# An antibody against a Legionella PfkB family carbohydrate kinase

The surface that our antibody covered was built from the ends of two helices and the loops that followed them. It offered exposed leucines, a pair of asparagines, several lysines and accessible backbone. It belonged to a PfkB family carbohydrate kinase from Legionella, possibly represented here by a single domain. Every structure and binding outcome was computed, and none was measured.

The target: MTKIICLGGITVDRKLTPTHQLQLGTSNPVAALSTFGGVAHNVAKNLALLTNNIQLCSVVGDDPEGIDIQKHLKSLGIAIKNILTIPQQKTAHYDVLLDHEGELYIALADMEILSIYLFRNLLNPGKNGLMGILYFWIPIYQSLLLSMP

The starting antibody Fv: VH: EVQLQESGPSLVKPSQTLSLTCSVTGDSVTSSYWSWIRKFPGNKLEYMGYIEQDGDPYYHPSLKSRISITRDTSKNQHYLQLSSVTTEDTATYYCANLHQGYWGEGTLVTVSA VL: DIVLTQSPATLSVTPGDSVSLSCRASQSSSSIFHWYQQKSHESPRLLIKYDSIRASGIPSRFSGSGSGTDFTLSINSVETEDFGMYFCQQFYSDLYTFGGGTKLEIK

In silico complex, binder last:
């Protein structure tokens, strides 16, 4: 059985859809939809529909979202032994606010935890280095790492 | 093709430990989550627990004091032990991979004096 | 803890009828929802995975739908081979839960 390892980010994605035209400087009622996202996660999820022996290597915070992500991955049959839980960090999340016409108004990202993952992955390669393993390296917000002070 | 086969005794006396083996072929016991489920008379299914890819088990809270799930990766097998059985533990026991829908044939275990 | 309530408990039909089997979860939860068929003296057979995806080799007359707490298995034009038990299954918070089952039987 071929082992497939997906490397990259997993996020909590929230889509916020207002019922009325957005008004700056005040509260705007929205309908919120939360899903799990991230390109590496999406690849792993789609592969898990077809086969066993899928692993995701990523990071989560020690928050409720990080716990929920791990339970979600288990429910898909995805191995989580290389999901690192980073103390005192928030799980990556991505909020998308739409306008009343359904077009993207603004996206807000908190992806700092993924910078930690990229750094550690460069320094501590490969518990995942088994013969016959397929790796999917998926770029994660490298510009966030470079723009940090 | 993934195949699962349960084996073990068909009759167990009350207060003893029920021990079953699941043999997996066509896949590795370390590649996924492997579960035990039982079906009582009257067609009620009860989930019992699973073992993860790294060997950590999870047990249904109602069974946690009596259940153990372990594995042997060299034999590609995982095991169910249920202690202190009573006649209410009489059921058909299955091993399964619930994510891909692979089930063993099941083995009837009767608990009787 | 999650309770899955299946209805009806028994459904008596004639081959060719179209039917819907209901499963209701006690809590709104994830998208991981499976349907199984179990015929007499056989192991459960996965029909629908992840709410609406037919498992390999499952005829197109079977379809799954629903979200949140309400899920439905539809069988379009029941065939004689379809009689048996049907179970829904959910995974939530490290707990797999099965419904009590619906028996599909010939009228």
């Amino acid at each position: 059985m071929t082992k497939i390892i997906c490397l990259g980010g997993i996020t909590v994605d929230r889509k916020l859809t207002p019922t009325h035209q957005l008004q700056l400087g005040t509260s705007n009622p929205v309908a919120a939809l939360s899903t799990f996202g991230g390109v590496a996660h999406n690849v792993a999820k789609n592969l898990a529909l077809l086969t066993n022996n899928i692993q995701l290597c990523s990071v989560v915070g020690d928050d409720p979202e990080g716990i929920d992500i791990q339970k979600h991955l288990k429910s898909l049959g995805i191995a989580i032994k290389n999901i690192l839980t980073i103390p005192q960090q928030k799980t990556a999340h991505y909020d998308v606010l739409l306008d009343h016409e359904g077009e993207l108004y603004i996206a807000l990202a908190d992806m700092e935890i993924l910078s930690i993952y990229l750094f550690r992955n460069l320094l501590n390669p490969g518990k995942n280095g088994l013969m016959g393993i397929l790796y999917f390296w998926i770029p994660i917000y490298q510009s966030l790492l470079l723009s940090m002070p | 093709e993934v195949q699962l086969q349960e084996s073990g005794p068909s009759l167990v006396k009350p207060s003893q430990t029920l021990s079953l083996t699941c043999s997996v072929t066509g896949d590795s016991v370390t590649s996924s989550y492997w579960s035990w489920i039982r079906k009582f008379p009257g067609n009620k299914l009860e989930y019992m627990g699973y073992i993860e890819q790294d060997g950590d088990p999870y047990y249904h809270p109602s069974l946690k004091s009596r259940i153990s799930i372990t594995r042997d990766t060299s034999k590609n097998q995982h095991y169910l032990q249920l202690s202190s059985v009573t006649t209410e533990d009489t059921a058909t026991y299955y091993c399964a991979n619930l994510h891909q829908g692979y089930w063993g044939e099941g083995t009837l275990v009767t608990v009787s004096a | 803890d999650i309770v899955l309530t299946q209805s009806p408990a028994t459904l008596s039909v004639t081959p060719g009828d179209s039917v819907s089997l209901s499963c209701r979860a006690s809590q709104s939860s994830s998208s991981i929802f499976h349907w199984y068929q179990q015929k007499s003296h056989e192991s459960p057979r996965l029909l629908i995975k992840y709410d609406s995806i037919r498992a390999s080799g499952i005829p197109s007359r079977f379809s799954g739908s629903g979200s949140g707490t309400d899920f439905t298995l539809s069988i379009n034009s029941v065939e004689t081979e379809d009689f048996g038990m049907y179970f829904c299954q959910q995974f939530y918070s490290d707990l797999y839960t099965f419904g009590g089952g619906t028996k599909l039987e010939i009228k």

HC and LC mark the antibody's heavy and light chains, each numbered sequentially, and residues without either label are the target's. At the start, the first HC loop reached from Met1, Asn52 and Asn53 to Lys74, Gly77 and Ile78. The third HC loop met both helix ends, while the LC covered Leu49, Lys71 and Lys74 through Leu76. Each mutant was made from, and compared with, the best design so far, the incumbent.

## HC Tyr33Arg/LC Tyr96Trp

This pair was predicted to diminish binding sharply. HC Tyr33 had rested against Lys74 and Gly77 and hydrogen-bonded to the Ile78 backbone, whereas LC Tyr96 had only grazed Lys74. The mutant could not be placed reliably. A positive charge beside Lys74 may have been unwelcome, but the two replacements were not separated.

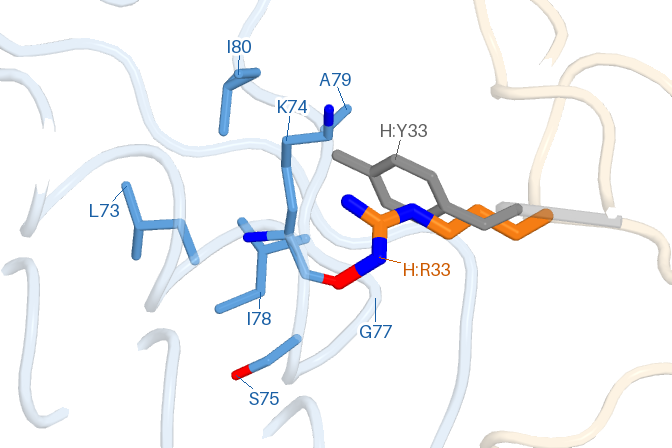
HC Tyr33Arg, with the old side chain gray, the new one orange, and target residues including Lys74, Gly77 and Ile78 blue. These views use one predicted model apiece and draw its polar contacts as dashes; a bond that most other predictions lack is treated as absent in the text.

## LC Ile32Gln

Predicted binding improved, and this mutant became the incumbent. The isoleucine had lain against Ser75 and Leu76; the glutamine merely brushed Leu76, and LC Asp94 lost its packing with Lys71. These losses did not explain the gain, although a polar side chain may have suited this spot better.

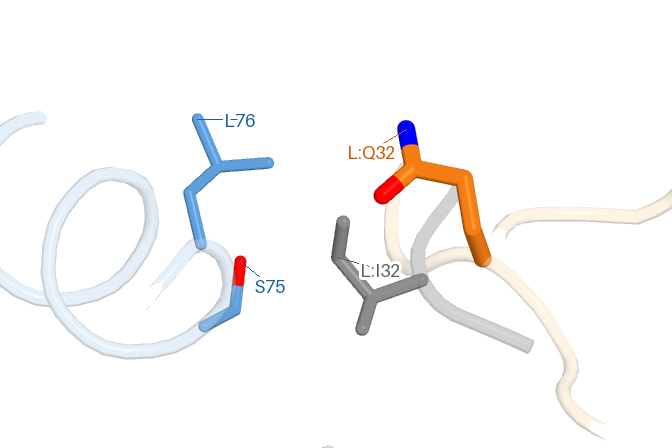
LC Ile32Gln beside target Ser75 and Leu76.

## HC Tyr33Asp/LC Asp94Asn

The calculation strongly disfavored this mutant and found no dependable pose. Aspartate lacked the ring that HC Tyr33 had laid over Lys74 and Gly77, and neutral asparagine could not keep the salt bridge from LC Asp94 to Lys74. Either loss could have contributed.

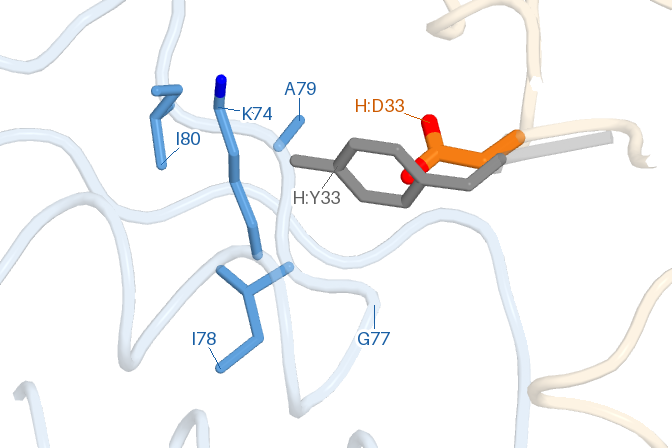
HC Tyr33Asp, laid onto the earlier design's pose, near target Lys74, Gly77 and Ile78.

## HC Asp27Ala/HC Ser31Met

Here the antibody was predicted to bind much more weakly. HC Asp27 had touched Met1 and hydrogen-bonded to Asn52, while HC Ser31 had paired backbone to backbone with Asn53. Alanine removed a hydrogen-bonding group, and methionine perhaps crowded that close approach, but the mutant's position was too uncertain to tell.

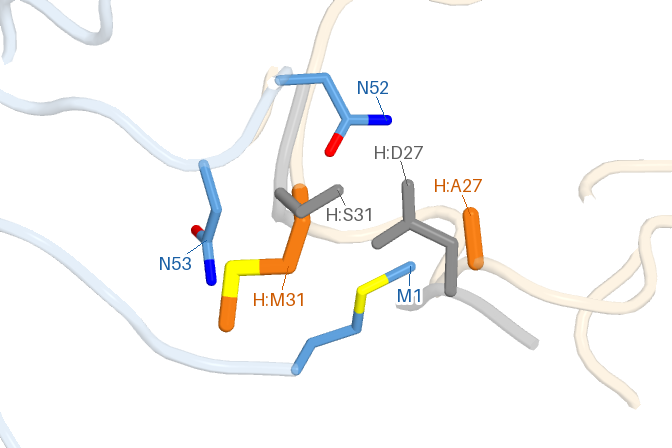
HC Asp27Ala and HC Ser31Met with target Met1, Asn52 and Asn53.

## HC Tyr33Glu/HC His99Pro

Predicted binding was greatly reduced, and no trustworthy complex emerged. HC His99 had lain along Ser75, Leu76 and Gly77 and hydrogen-bonded to the Ser75 backbone, which a proline side chain could not do. Glutamate at HC 33 removed the aromatic ring, and any attraction to Lys74 was evidently too little to rescue the pair.

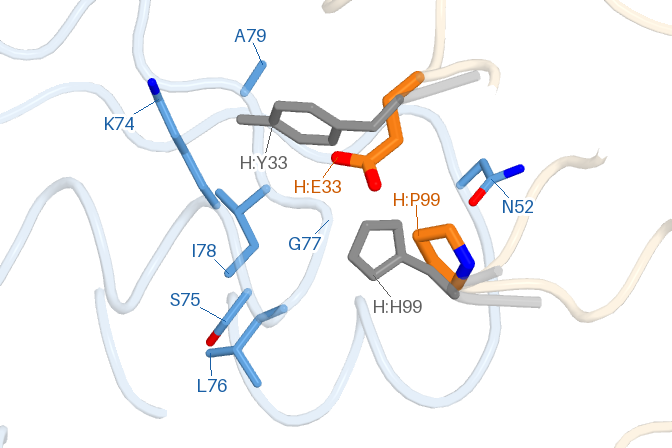
HC Tyr33Glu and HC His99Pro, laid onto the earlier design's pose, near target Asn52 and Lys74 through Ala79.

## HC Tyr33Arg/HC Tyr102Ala

These replacements were predicted to be highly deleterious, leaving the binding geometry unresolved. HC Tyr102 had made only glancing contact with Asn52. That made the loss of HC Tyr33, with its packing and its bond to Ile78, the likelier cause, although HC Tyr102 might have supported its own loop.

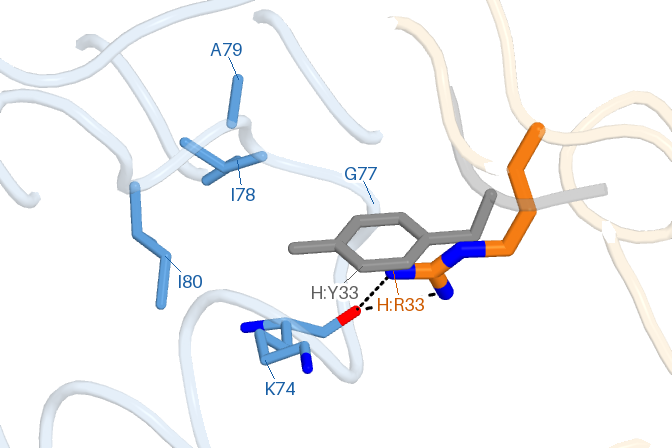
HC Tyr33Arg among target Lys74, Gly77, Ile78, Ala79 and Ile80.

## HC Ser32Gly

This replacement was predicted to diminish binding. Serine had both hydrogen-bonded to Asn52 and nestled against it, but glycine scarcely reached it. The HC Asp27 contact with Met1 and the HC Ser31 backbone bond to Asn53 also disappeared, while LC Gln32 gained a bond to Ser75. A flexible glycine may have loosened the whole loop.

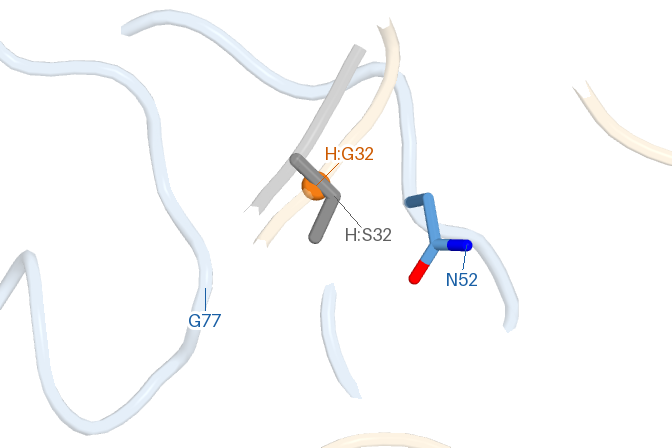
HC Ser32Gly with target Asn52 and Gly77.

## HC Val29Ile

The mutant was predicted to bind more weakly, although neither side chain made lasting contact with the target. HC Gln100 lost its bond to the Ala48 backbone and its packing against Thr51. New contacts from HC Tyr50 to Lys74 and LC Gln32 to Ser75 did not compensate. The extra carbon presumably acted indirectly, by shifting the antibody's loops.

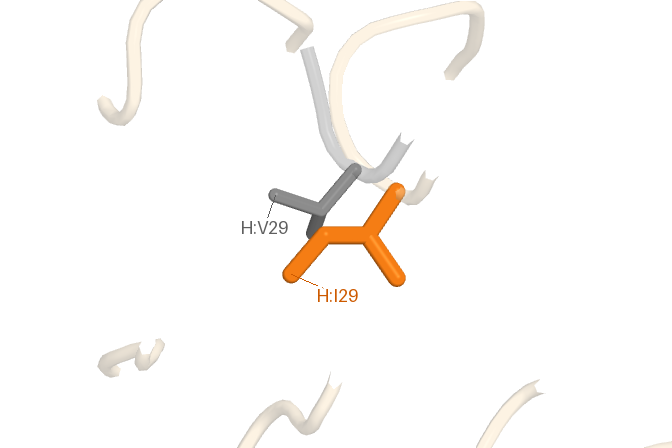
HC Val29Ile, with no target residue close enough to be drawn.

## HC Tyr33Thr/LC Phe91Tyr

This combination was heavily disfavored by the calculation. Threonine was probably too short to span Lys74, Gly77 and Ile78 as HC Tyr33 had. The LC replacement added a hydroxyl to a ring already pressed against Lys74 and Ser75. Without a credible pose or separate mutants, we could not apportion the blame.

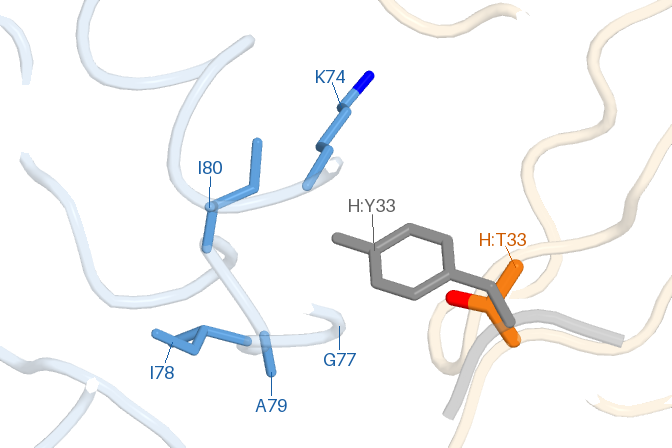
HC Tyr33Thr, laid onto the earlier design's pose, near target Lys74, Gly77 and Ile78.

## LC Phe91Ser

Predicted binding was essentially unchanged, so the incumbent stayed. The ring's packing against Lys74 and Ser75 dwindled to a light touch on Ser75. The LC Asp94 salt bridge to Lys74 and the HC Asp54 contact with Lys81 went too. However, LC Gln32 and LC Tyr50 gained hydrogen bonds to Ser75, which may have balanced the account.

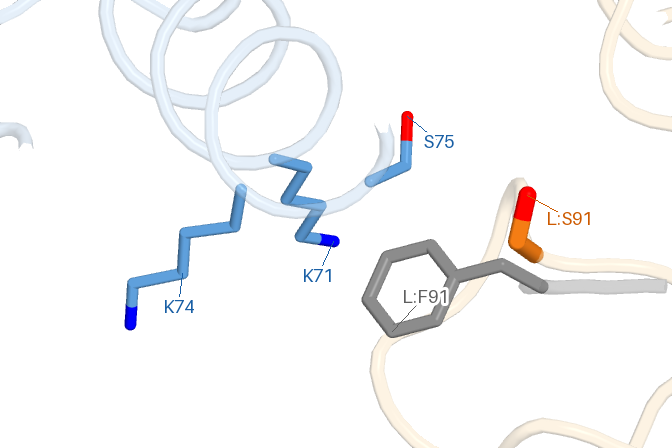
LC Phe91Ser beside target Lys71, Lys74 and Ser75.

## HC His99Pro/LC Gln32Ser

Together these were predicted to boost binding, and both entered the incumbent. Proline gave up the histidine's contacts with Ser75 but stayed against Leu76 and Gly77, and LC Ser32 had no persistent target contact. HC Asn97 and HC Gln100 gained hydrogen bonds to Asn52, LC Phe91 reached Lys71, and HC Asp54 lost its packing with Lys81.

Proline may have shaped its loop so that its neighbors met Asn52, though neither replacement was tested alone. Its acceptance here also suggested that the glutamate had been the trouble in HC Tyr33Glu/HC His99Pro.

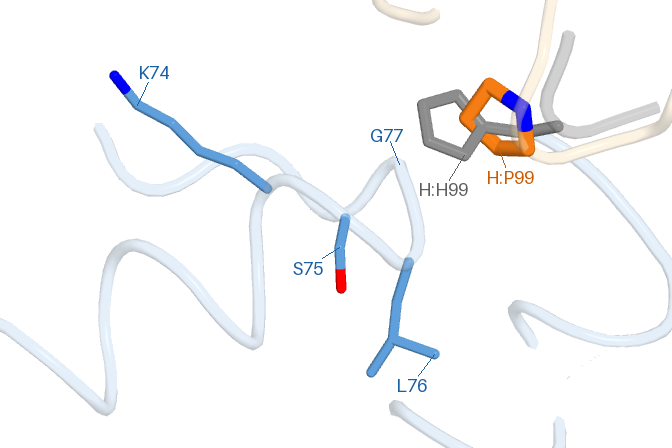
HC His99Pro against target Lys74, Ser75, Leu76 and Gly77.

## HC Tyr33Lys

On its own, this replacement was predicted to be severely deleterious. Tyrosine had covered Lys74, Gly77 and Ile78 and bonded to the Ile78 backbone; with lysine, no convincing pose remained. This time the position was isolated. Since acidic, basic and small polar substitutes had all appeared in disfavored mutants, loss of the hydroxyl-bearing ring seemed a better common explanation than charge.

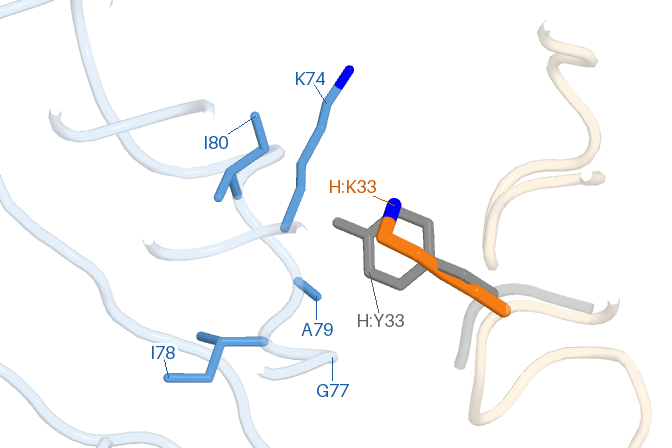
HC Tyr33Lys, laid onto the earlier design's pose, near target Lys74, Gly77 and Ile78.

## LC Phe91Leu/LC Tyr96Arg

This mutant was predicted to bind far more tightly and took over as the incumbent. Phenylalanine had contacted Lys71, Lys74 and Ser75, whereas leucine kept only Ser75. Arginine, like the tyrosine before it, just skimmed Lys74 and Ser75.

The gains lay elsewhere. LC Tyr50 settled against Ser75 and hydrogen-bonded to its backbone, and LC Tyr92 bonded to Asp68. The smaller leucine may have let the LC sit better along the helix, but shrinking that residue to serine had been neutral, so leucine's shape or the arginine could also have mattered.

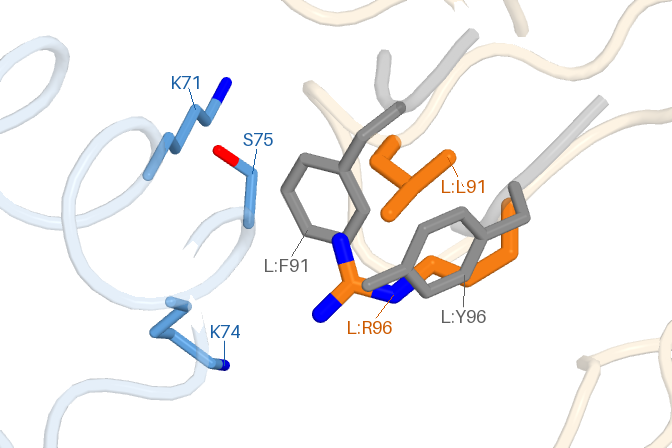
LC Phe91Leu and LC Tyr96Arg with target Lys71, Lys74 and Ser75.

## HC Asp27Thr

Predicted binding was reduced. Threonine kept neither the aspartate's contact with Met1 nor its hydrogen bond to Asn52. Farther away, HC Gln100 let go of Asn52, and HC Tyr33 lost its bond to Ile78. The carboxylate, a good acceptor for an asparagine amide, apparently helped hold the HC in register.

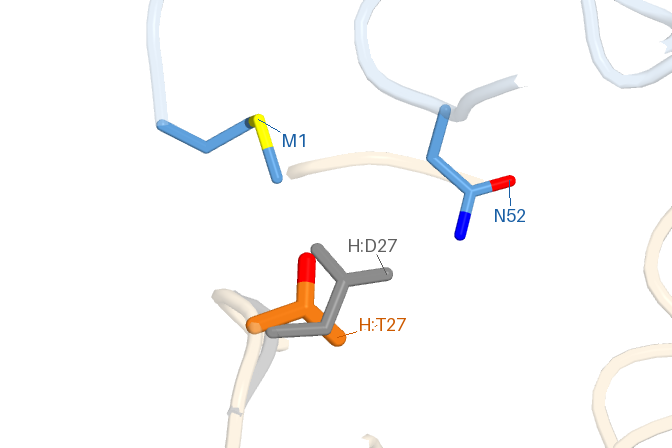
HC Asp27Thr near target Met1 and Asn52.

## HC Pro99Tyr

This replacement was predicted to be neutral, and proline was retained. Tyrosine kept the contacts with Leu76 and Gly77 and added Ser75, while HC Tyr33 gained packing against Ile78. In exchange, HC Gln53 lost its hydrogen bond to the Gly77 backbone and HC Asn97 its bond to Asn52. Extra packing seemed to offset lost polar contacts.

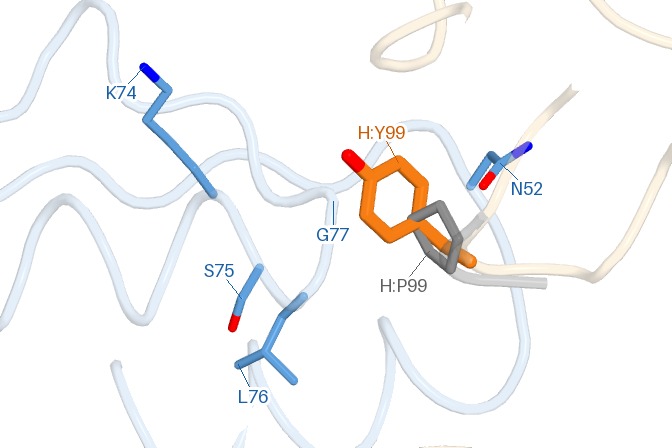
HC Pro99Tyr with target Asn52 and Lys74 through Gly77.

## HC Gln53Trp/HC Pro99Leu

The pair was predicted to diminish binding greatly, and its placement was uncertain. HC Gln53 had bonded to the Gly77 backbone and leaned on Ala79, with HC Pro99 against Leu76 and Gly77. Because HC 99 had accommodated quite different rings, bulky tryptophan was the stronger suspect, though leucine could not be cleared.

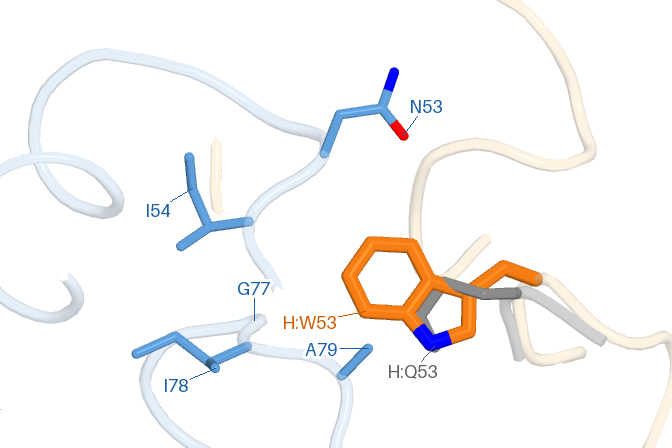
HC Gln53Trp among target Asn53, Ile54, Gly77, Ile78 and Ala79.

## HC His99Pro/LC Ile32Ser/LC Phe91Leu/LC Tyr96Arg

The best design overall carried these four replacements. It was predicted to bind far more tightly than the start, with a confidently modelled interface.

Its sequence: VH: EVQLQESGPSLVKPSQTLSLTCSVTGDSVTSSYWSWIRKFPGNKLEYMGYIEQDGDPYYHPSLKSRISITRDTSKNQHYLQLSSVTTEDTATYYCANLPQGYWGEGTLVTVSA VL: DIVLTQSPATLSVTPGDSVSLSCRASQSSSSSFHWYQQKSHESPRLLIKYDSIRASGIPSRFSGSGSGTDFTLSINSVETEDFGMYFCQQLYSDLRTFGGGTKLEIK

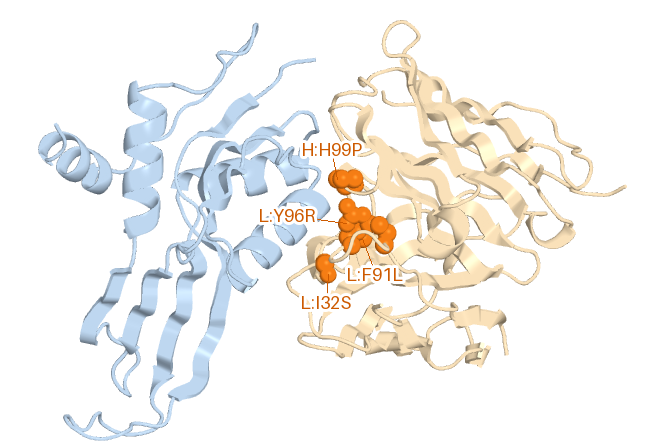
The whole final complex, with the target pale blue, the antibody pale orange and the side chains that differ from the start as orange spheres.

So what did this target want? Above all, the predictions favored tyrosine at HC 33, lying over Lys74 and Gly77 and bonding to the Ile78 backbone. They also favored polar partners around Asn52: aspartate at HC 27 and serine at HC 32, joined by the amides of HC Asn97 and HC Gln100. Proline or tyrosine served at HC 99 against Leu76 and Gly77, with HC Gln53 bonding to the backbone nearby.

On the LC, they favored a polar residue at 32 and leucine at 91 together with arginine at 96, with LC Tyr50 and LC Tyr92 engaging Ser75 and Asp68. HC Asp54 and LC Asp94 formed salt bridges with Lys81 and Lys74, though neither was tested alone.

The calculations argued against trading HC Tyr33 for a charged or small residue, removing the side chains that met Asn52 from the first HC loop, enlarging HC Val29 and, less certainly, putting bulk at HC 53. In the favored mutants, the replaced residues themselves touched the target no more than before, so the predictions rewarded judging a replacement by the whole interface around it.